Client: The target is a DNA-directed RNA polymerase from a viral metagenome, possibly just one domain, and the binder is a nanobody.

Target sequence: MISSDFIQRDDVIESQKAPRITAPYFSKYEYTALIGIRAQQLADGGTPFVNIQEFNRDDPRFIWKVAERELLEQKLPFVLRRKLPDGSSEYWGVHELELAW

Starting design: QWQLVESGGGLVQAGGSLRLSCTASGRTSGINLMGWYRQTAGNEREWVAYIERDGITNYADSVKGRFTISRDNAKNTVYLQMNSLKPEDTAVYYCAAFEVEIGRSGSLTVYYSWGQGTPVTVSS

The two are predicted to dock like this:
Amino acid sequence: MISSDFIQRDDVIESQKAPRITAPYFSKYEYTALIGIRAQQLADGGTPFVNIQEFNRDDPRFIWKVAERELLEQKLPFVLRRKLPDGSSEYWGVHELELAW
Amino acid sequence: QWQLVESGGGLVQAGGSLRLSCTASGRTSGINLMGWYRQTAGNEREWVAYIERDGITNYADSVKGRFTISRDNAKNTVYLQMNSLKPEDTAVYYCAAFEVEIGRSGSLTVYYSWGQGTPVTVSS
């Protein structure tokens, strides 16, 4: 039996080959949600993808700022799913999306 | 769920202007942003503009400086003011709404919906 993770990975790869119609930019809501998810992973002990020595560890926003840096440096290996009304989905690597602000 | 109703499409001469509107009804509290897409014959639907609940806007390069999106949050309505129209702007224009959902496992999904569309024809 092929695992669901394997099937899901192949579906993501095939979707990314097709033309995509949605804006190649993060909406503010997508950005905030993604940073929140990553910040939780970091808080749970996840390994940062950037050098954290320059950050102030006493800053209450330290973990959030690290996650934002990871996104800005295009280090996050996450995929954003945009589900369209016809039932199809677009999959965007977060490195493929730009900030418009 | 919400429903989207577009209006304001029609026939206009090149260089002219048209104002589209879209009203959301139903359970609208989950809508994070609204926007416009368009589709020309034989082509894929493409984004045109979107506006976030707090008023931040973004535009496709092909319409920057000519189109302005705005919203009236009290009416759950967005507008697309289209100026300096070109024949290339001929398309069916779809209002779109977007909801961001975070799943229990931390997965992130953005749900799109759009209406039936309002045709715009720009003649020379």

How does the nanobody sit?

Consultant: All structures and outcomes here are computed, and none is confirmed by experiment. Numbering is sequential along each chain, with no antibody scheme.

The binder's CDR3 runs alongside a target strand, with Val110 and Tyr112 making backbone hydrogen bonds to the stretch from Arg81 to Lys83. Binder Val100, Ile102 and Leu108 cover a target helix bearing Tyr29, Ala33, Leu34 and Ile37. CDR1 and CDR2 meet the start of that helix, where binder Asp54 forms a salt bridge with target Lys28. Framework Trp47 lies along the target loop from Ile21 to Tyr25.

Client: What happens with asparagine 32 to glutamine, arginine 104 to glutamate and valine 110 to threonine in the binder?

Consultant: Predicted affinity increases, making this the best design so far. Thr110 keeps valine's branched shape and backbone bonds, and adds a hydrogen bond to target Glu30, which valine merely rested against. Binder position 32 still touches target Tyr29, and 104 has no lasting contact either way. The hydroxyl is a plausible cause, though this variant cannot separate the edits.

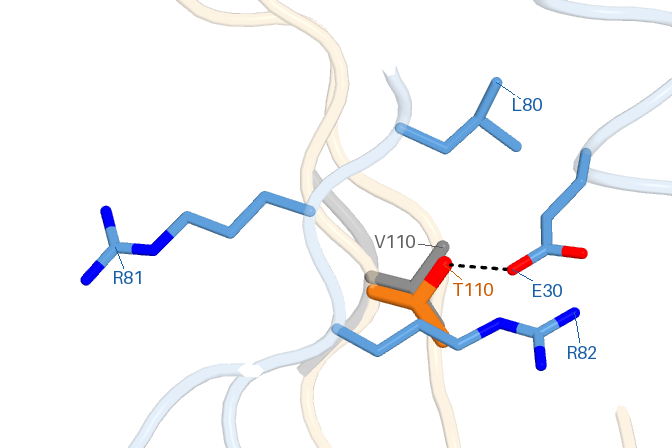
Valine 110 to threonine near target Glu30 and Arg82, with the old side chain gray, the new one orange and target residues blue. Each close-up shows one of several predicted models, with close polar atoms joined by dashes; the discussion ignores those that don't recur across predictions.

Client: Building on that, what about tyrosine 112 to lysine?

Consultant: Predicted affinity decreases sharply, and the binder has no reliable placement. The tyrosine lay against target Thr22 and the run from Arg82 to Pro85. A slender, positive lysine probably cannot replace a broad ring there, particularly beside target Arg82 and Lys83. Tyr112 stays.

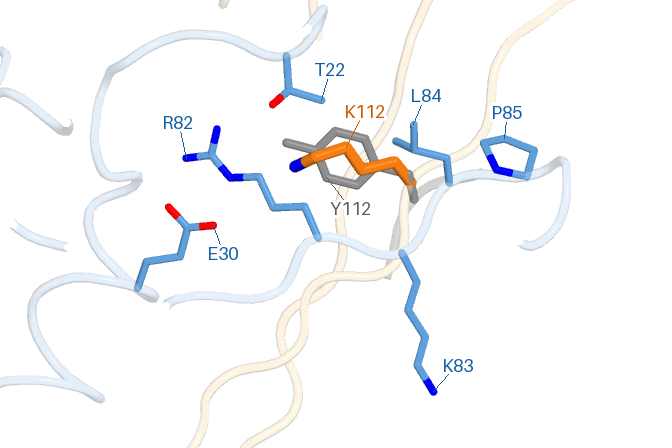
Tyrosine 112 to lysine, with target Thr22, Glu30 and Arg82 through Pro85.

Client: And glutamine 32 to tyrosine, glutamate 52 to phenylalanine and tyrosine 112 to aspartate?

Consultant: There is a large decrease in predicted affinity, so none is kept. Gln32 touched target Tyr29, Glu52 hydrogen-bonded to the backbone of target Lys28, and the new arrangement is too uncertain to read. Losing the binder's Tyr112 ring may be enough, given the lysine result, but the other edits could contribute.

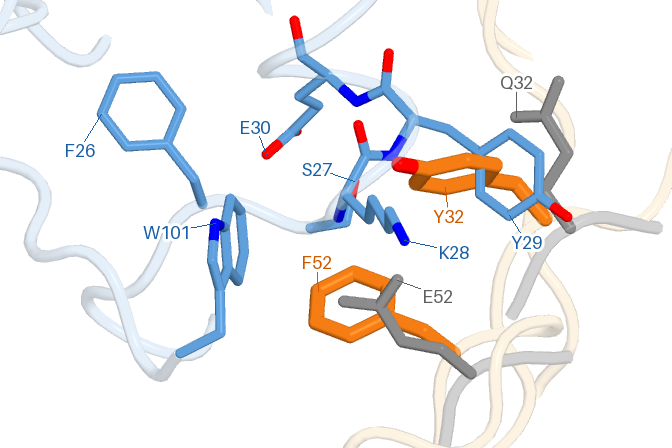
Glutamate 52 to phenylalanine and glutamine 32 to tyrosine, overlaid on the earlier design's pose near target Phe26 through Glu30.

Client: How about isoleucine 56 to tyrosine, glycine 106 to tryptophan and threonine 110 to tyrosine?

Consultant: Predicted affinity decreases steeply, and the variant is dropped. Binder Ile56 and Gly106 only grazed the target, whereas Thr110 bonded to its Glu30 and its strand. All three edits add bulk, so crowding is a reasonable guess, but no dependable complex emerges to show where.

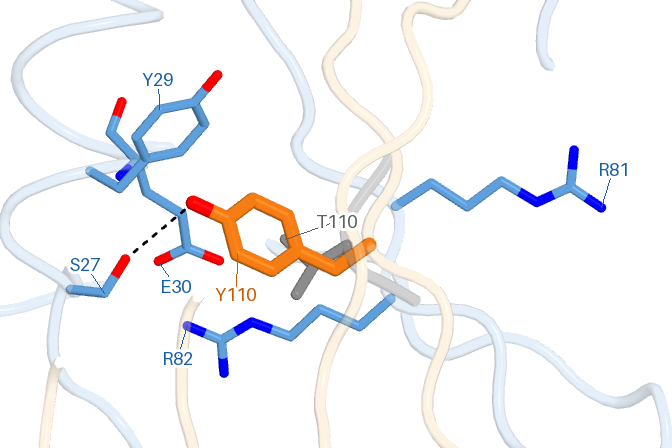
Threonine 110 to tyrosine, with target Tyr29, Glu30, Arg81 and Arg82.

Client: What does asparagine 58 to tyrosine do alone?

Consultant: It increases predicted affinity and is carried forward. Asparagine hardly reached target Tyr25 and Ala100, while the ring settles against both, probably burying more nonpolar surface. Binder Leu33 also gains contact with target Tyr29, and binder Ile56 with target Lys28, although binder Tyr50 loses its hydrogen bond to the backbone of target Phe26.

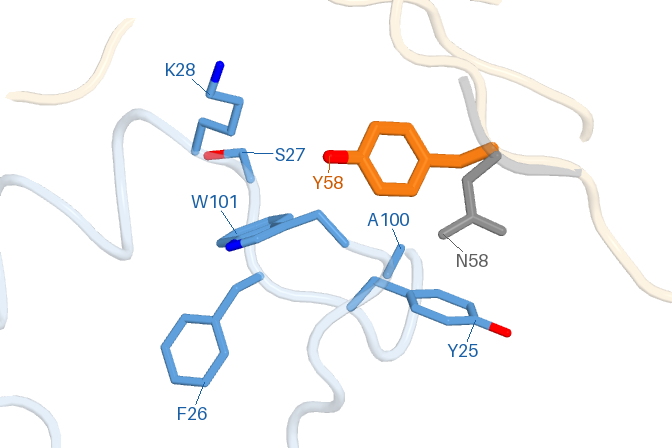
Asparagine 58 to tyrosine, with target Tyr25, Phe26, Ala100 and Trp101.

Client: Take glutamine 32 to leucine, tyrosine 50 to methionine and glutamate 104 to isoleucine.

Consultant: Together they greatly decrease predicted affinity and are discarded. Met50 gives up the tyrosine's contact with target Ala23, and binder Leu33 and Ile56 lose their hold around the start of the helix. Leu32 still meets target Tyr29. New contacts, including a backbone hydrogen bond from Ile104 to target Asp5, apparently cannot compensate. The missing ring is one suspect.

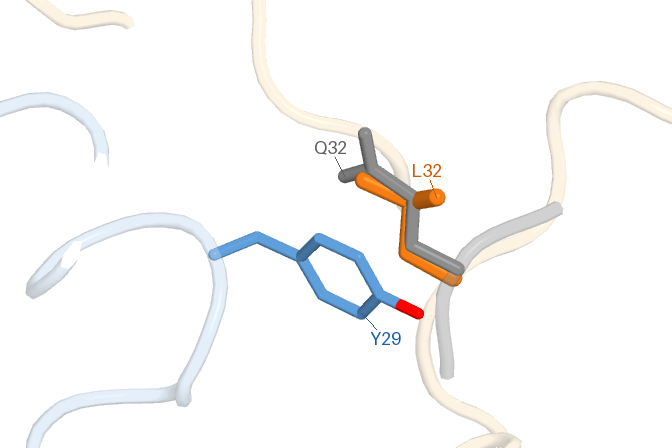
Glutamine 32 to leucine beside target Tyr29.

Client: What about phenylalanine 98 to methionine?

Consultant: Predicted affinity increases, and Met98 joins the best design so far. Neither side chain touches the target consistently, and binder Leu33 even loses its contact with target Tyr29. The contacts do not explain this gain.

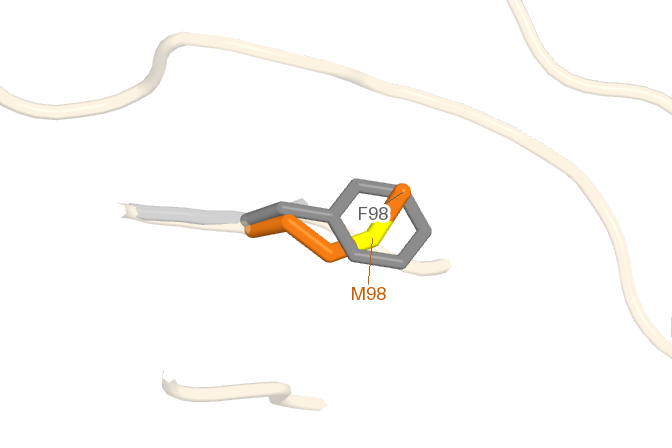
Phenylalanine 98 to methionine, with no target residue near enough to draw.

Client: And glutamate 52 to aspartate?

Consultant: Predicted affinity is essentially unchanged, so Glu52 remains. The shorter acid trades contact with target Ser27 and Lys28, including the backbone hydrogen bond, for contact with Tyr29. Nearby, binder Leu33 regains target Tyr29 as binder Ile56 leaves target Lys28. These exchanges may roughly cancel.

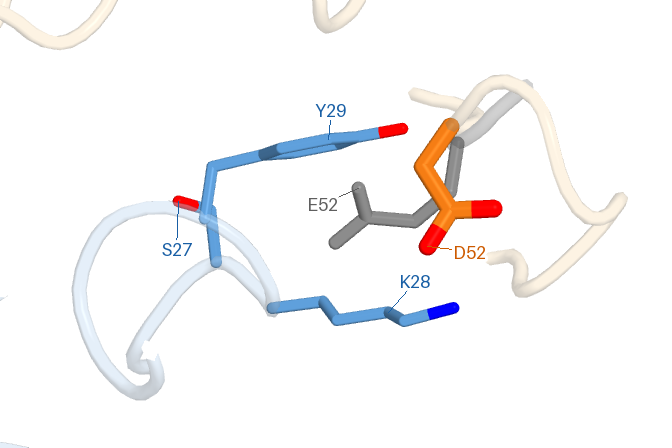
Glutamate 52 to aspartate, with target Ser27, Lys28 and Tyr29.

Client: What follows from glutamine 32 to isoleucine with threonine 110 to aspartate?

Consultant: A sharp decrease in predicted affinity, and neither edit is retained. Asp110 keeps the backbone bonds and gains a salt bridge with target Arg82, but it puts a negative charge beside target Glu30, where threonine offered a hydrogen bond. Repulsion may outweigh the bridge, and binder Val100 and Ile102 each lose a helix contact. Ile32 still touches target Tyr29, though its share is unknown.

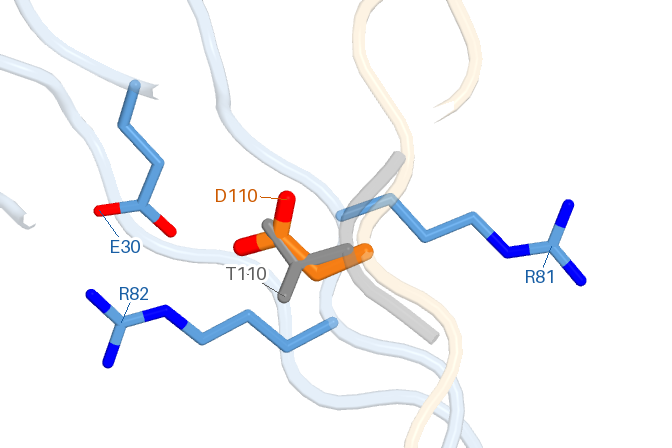
Threonine 110 to aspartate, with target Glu30, Arg81 and Arg82.

Client: How do aspartate 54 to glycine, tyrosine 58 to asparagine and leucine 108 to threonine fare?

Consultant: Predicted affinity decreases, so the best design so far stands. Each edit removes something. Gly54 has no salt bridge with target Lys28, and Asn58 reaches target Tyr25 but not Ala100. The smaller, more polar Thr108 keeps target Leu80 while letting go of Ala33 and Leu34. Thinner hydrophobic coverage could account for the loss.

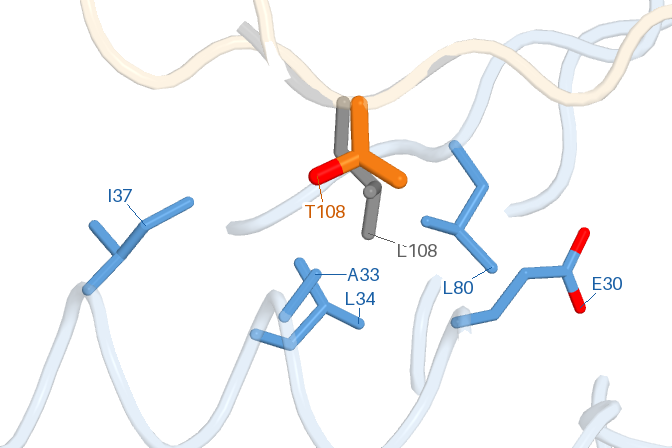
Leucine 108 to threonine, with target Ala33, Leu34, Ile37 and Leu80.

Client: And leucine 33 to lysine, arginine 53 to leucine and tyrosine 58 to arginine?

Consultant: This variant decreases predicted affinity and is set aside. Arg58 still reaches target Tyr25 and Ala100, Lys33 makes fuller contact with target Ser27, and binder position 53 remains peripheral. However, binder Trp47 loses its backbone bond with target Ile21 and its contact with Thr22. That loosening may matter, and arginine may fit less well than a ring.

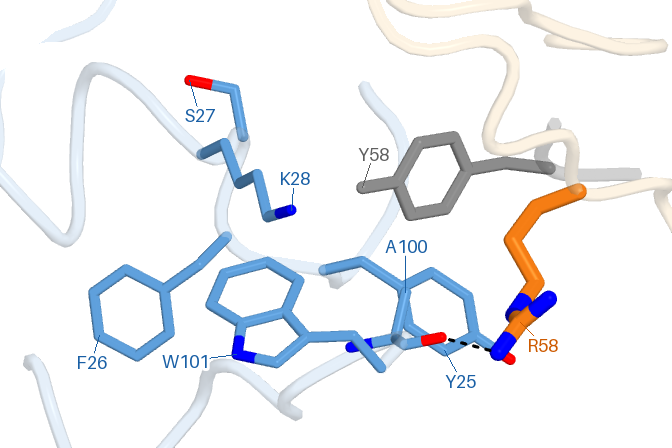
Tyrosine 58 to arginine, with target Tyr25, Lys28, Ala100 and Trp101.

Client: What about valine 100 to alanine, glycine 106 to leucine and tyrosine 112 to arginine?

Consultant: Predicted affinity decreases heavily, with no trustworthy placement, and nothing carries over. Binder Val100 had rested on target Tyr29 and Glu30, while Gly106 was marginal. Arginine at 112 echoes the lysine and aspartate variants, suggesting that a charged side chain cannot stand in for the ring, although only lysine appears as a lone edit.

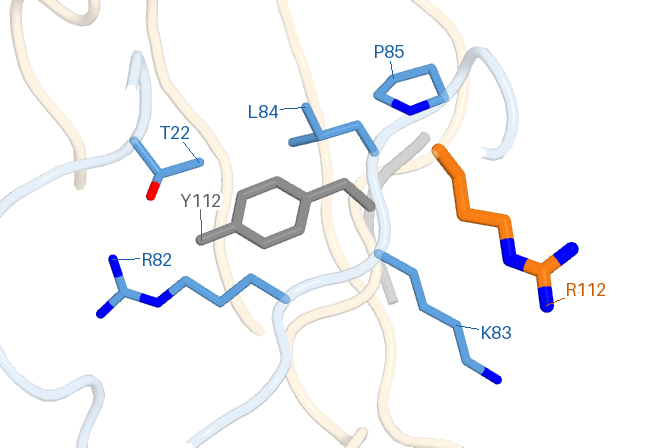
Tyrosine 112 to arginine, with target Thr22 and Arg82 through Pro85.

Client: What does glutamate 101 to aspartate do?

Consultant: Predicted affinity holds about level, and Glu101 stays. Neither acid has a stable contact with the target, so shortening the side chain while keeping its charge presumably changes little at the interface.

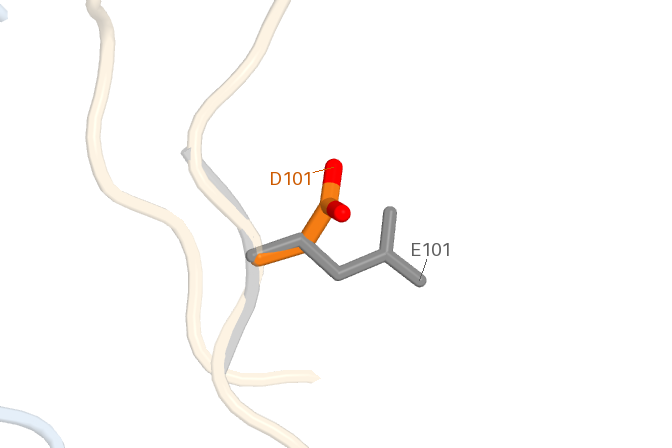
Glutamate 101 to aspartate, with no target residue within drawing range.

Client: And aspartate 54 to alanine with leucine 108 to isoleucine?

Consultant: The pair increases predicted affinity, and both enter the best design so far. Ile108 keeps leucine's contacts with target Ala33, Leu34 and Leu80 and its backbone bond with Arg81, and also reaches Ile37. Its different branching may suit this hydrophobic patch. Ala54 loses the salt bridge with target Lys28, so that bridge seems dispensable here, but neither edit can be credited alone.

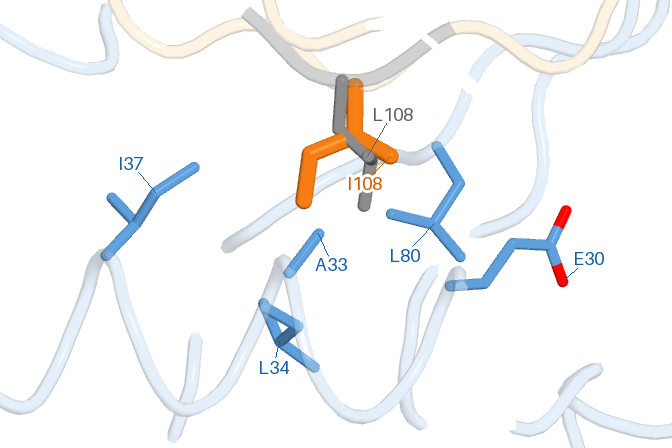
Leucine 108 to isoleucine, with target Ala33, Leu34, Ile37 and Leu80.

Client: How about glutamine 32 to isoleucine, valine 100 to isoleucine and isoleucine 108 to lysine?

Consultant: Predicted affinity decreases greatly, and the variant is dropped. Binder Gln32 and Val100 both touched target Tyr29, and Ile108 covered the hydrophobic patch. Burying lysine's charge in that patch is a likely cost, though the complex is too uncertain to confirm it or to clear the other edits.

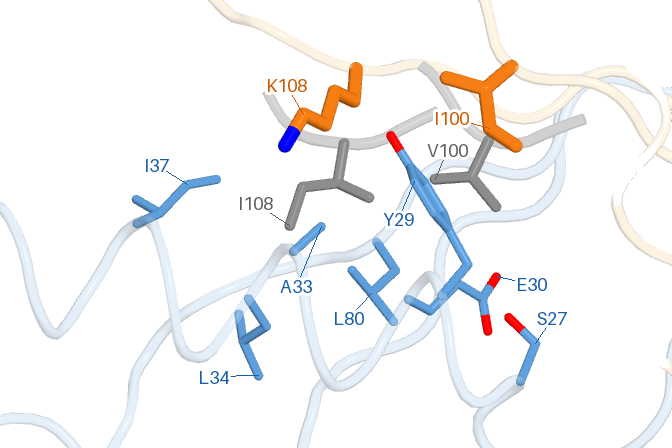
Isoleucine 108 to lysine and valine 100 to isoleucine, with target Tyr29, Glu30, Leu34, Ile37 and Leu80.

Client: What happens with threonine 110 to valine, restoring the starting residue?

Consultant: The decrease in predicted affinity is large, so Thr110 stays. Valine preserves the backbone bonds and the contact with target Arg82, but has a methyl where the hydroxyl bonded to target Glu30. Binder Val100 also loses touch with that glutamate. This lone edit shows that threonine matters in this design, most likely through its hydrogen bond.

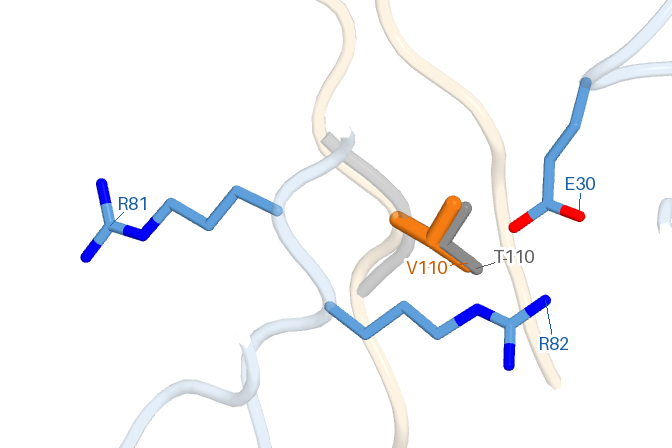
Threonine 110 to valine, with target Glu30, Arg81 and Arg82.

Client: And valine 100 to alanine, isoleucine 108 to asparagine and serine 113 to glycine?

Consultant: Predicted affinity decreases, and these edits are left out. Ala100 keeps target Tyr29 but loses Glu30. Polar Asn108 holds the target strand but leaves Ala33, Leu34 and Ile37, while binder position 113 only brushes target Pro85 either way. Reduced coverage of the helix is the likeliest explanation.

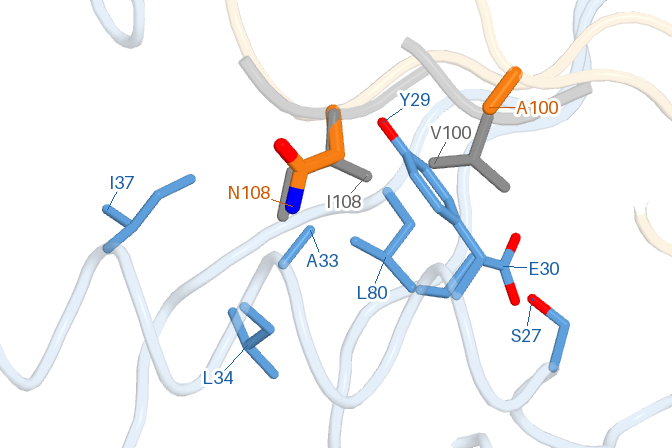
Isoleucine 108 to asparagine and valine 100 to alanine, with target Tyr29, Glu30, Ala33, Leu34, Ile37 and Leu80.

Client: Which design comes out best overall?

Consultant: The one carrying Gln32, Ala54, Tyr58, Met98, Glu104, Ile108 and Thr110. Its predicted affinity increases greatly over the start, and its interface is modelled with confidence.

Final design: QWQLVESGGGLVQAGGSLRLSCTASGRTSGIQLMGWYRQTAGNEREWVAYIERAGITYYADSVKGRFTISRDNAKNTVYLQMNSLKPEDTAVYYCAAMEVEIGESGSITTYYSWGQGTPVTVSS

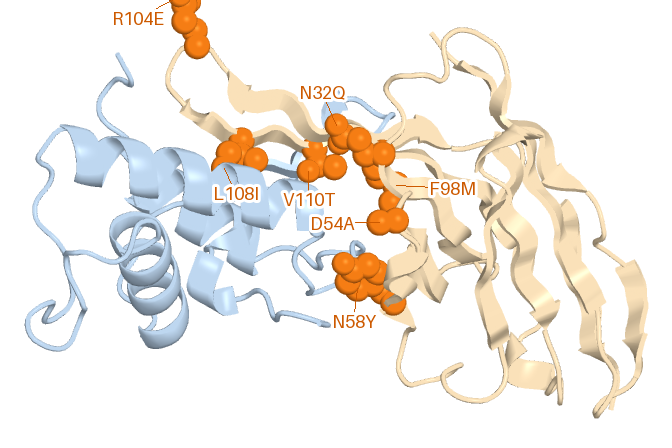
The whole final complex, with the target pale blue, the binder pale orange and side chains that differ from the start as orange spheres.

Client: So what does this target want from a binder?

Consultant: The predictions favor a CDR3 that pairs its backbone with target Arg81 and Lys83 and presents three kinds of side chain. Position 108 suits a branched hydrophobic residue covering target Ala33, Leu34, Ile37 and Leu80. Position 110 suits threonine, a compact hydrogen-bond donor for target Glu30. Position 112 suits a tyrosine ring against target Thr22, Leu84 and Pro85.

Elsewhere they favor binder Tyr58 against target Tyr25 and Ala100, and binder Met98 for reasons the contacts leave open. Binder Trp47, Tyr50 and Val100 supply supporting contacts, though none is edited alone. The salt bridge to target Lys28 appears optional.

They argue against replacing binder Tyr112 with a charged residue and against valine at 110. Less directly, from combined edits, they also disfavor an acid or a bulky ring at 110, and polar or charged side chains at 108.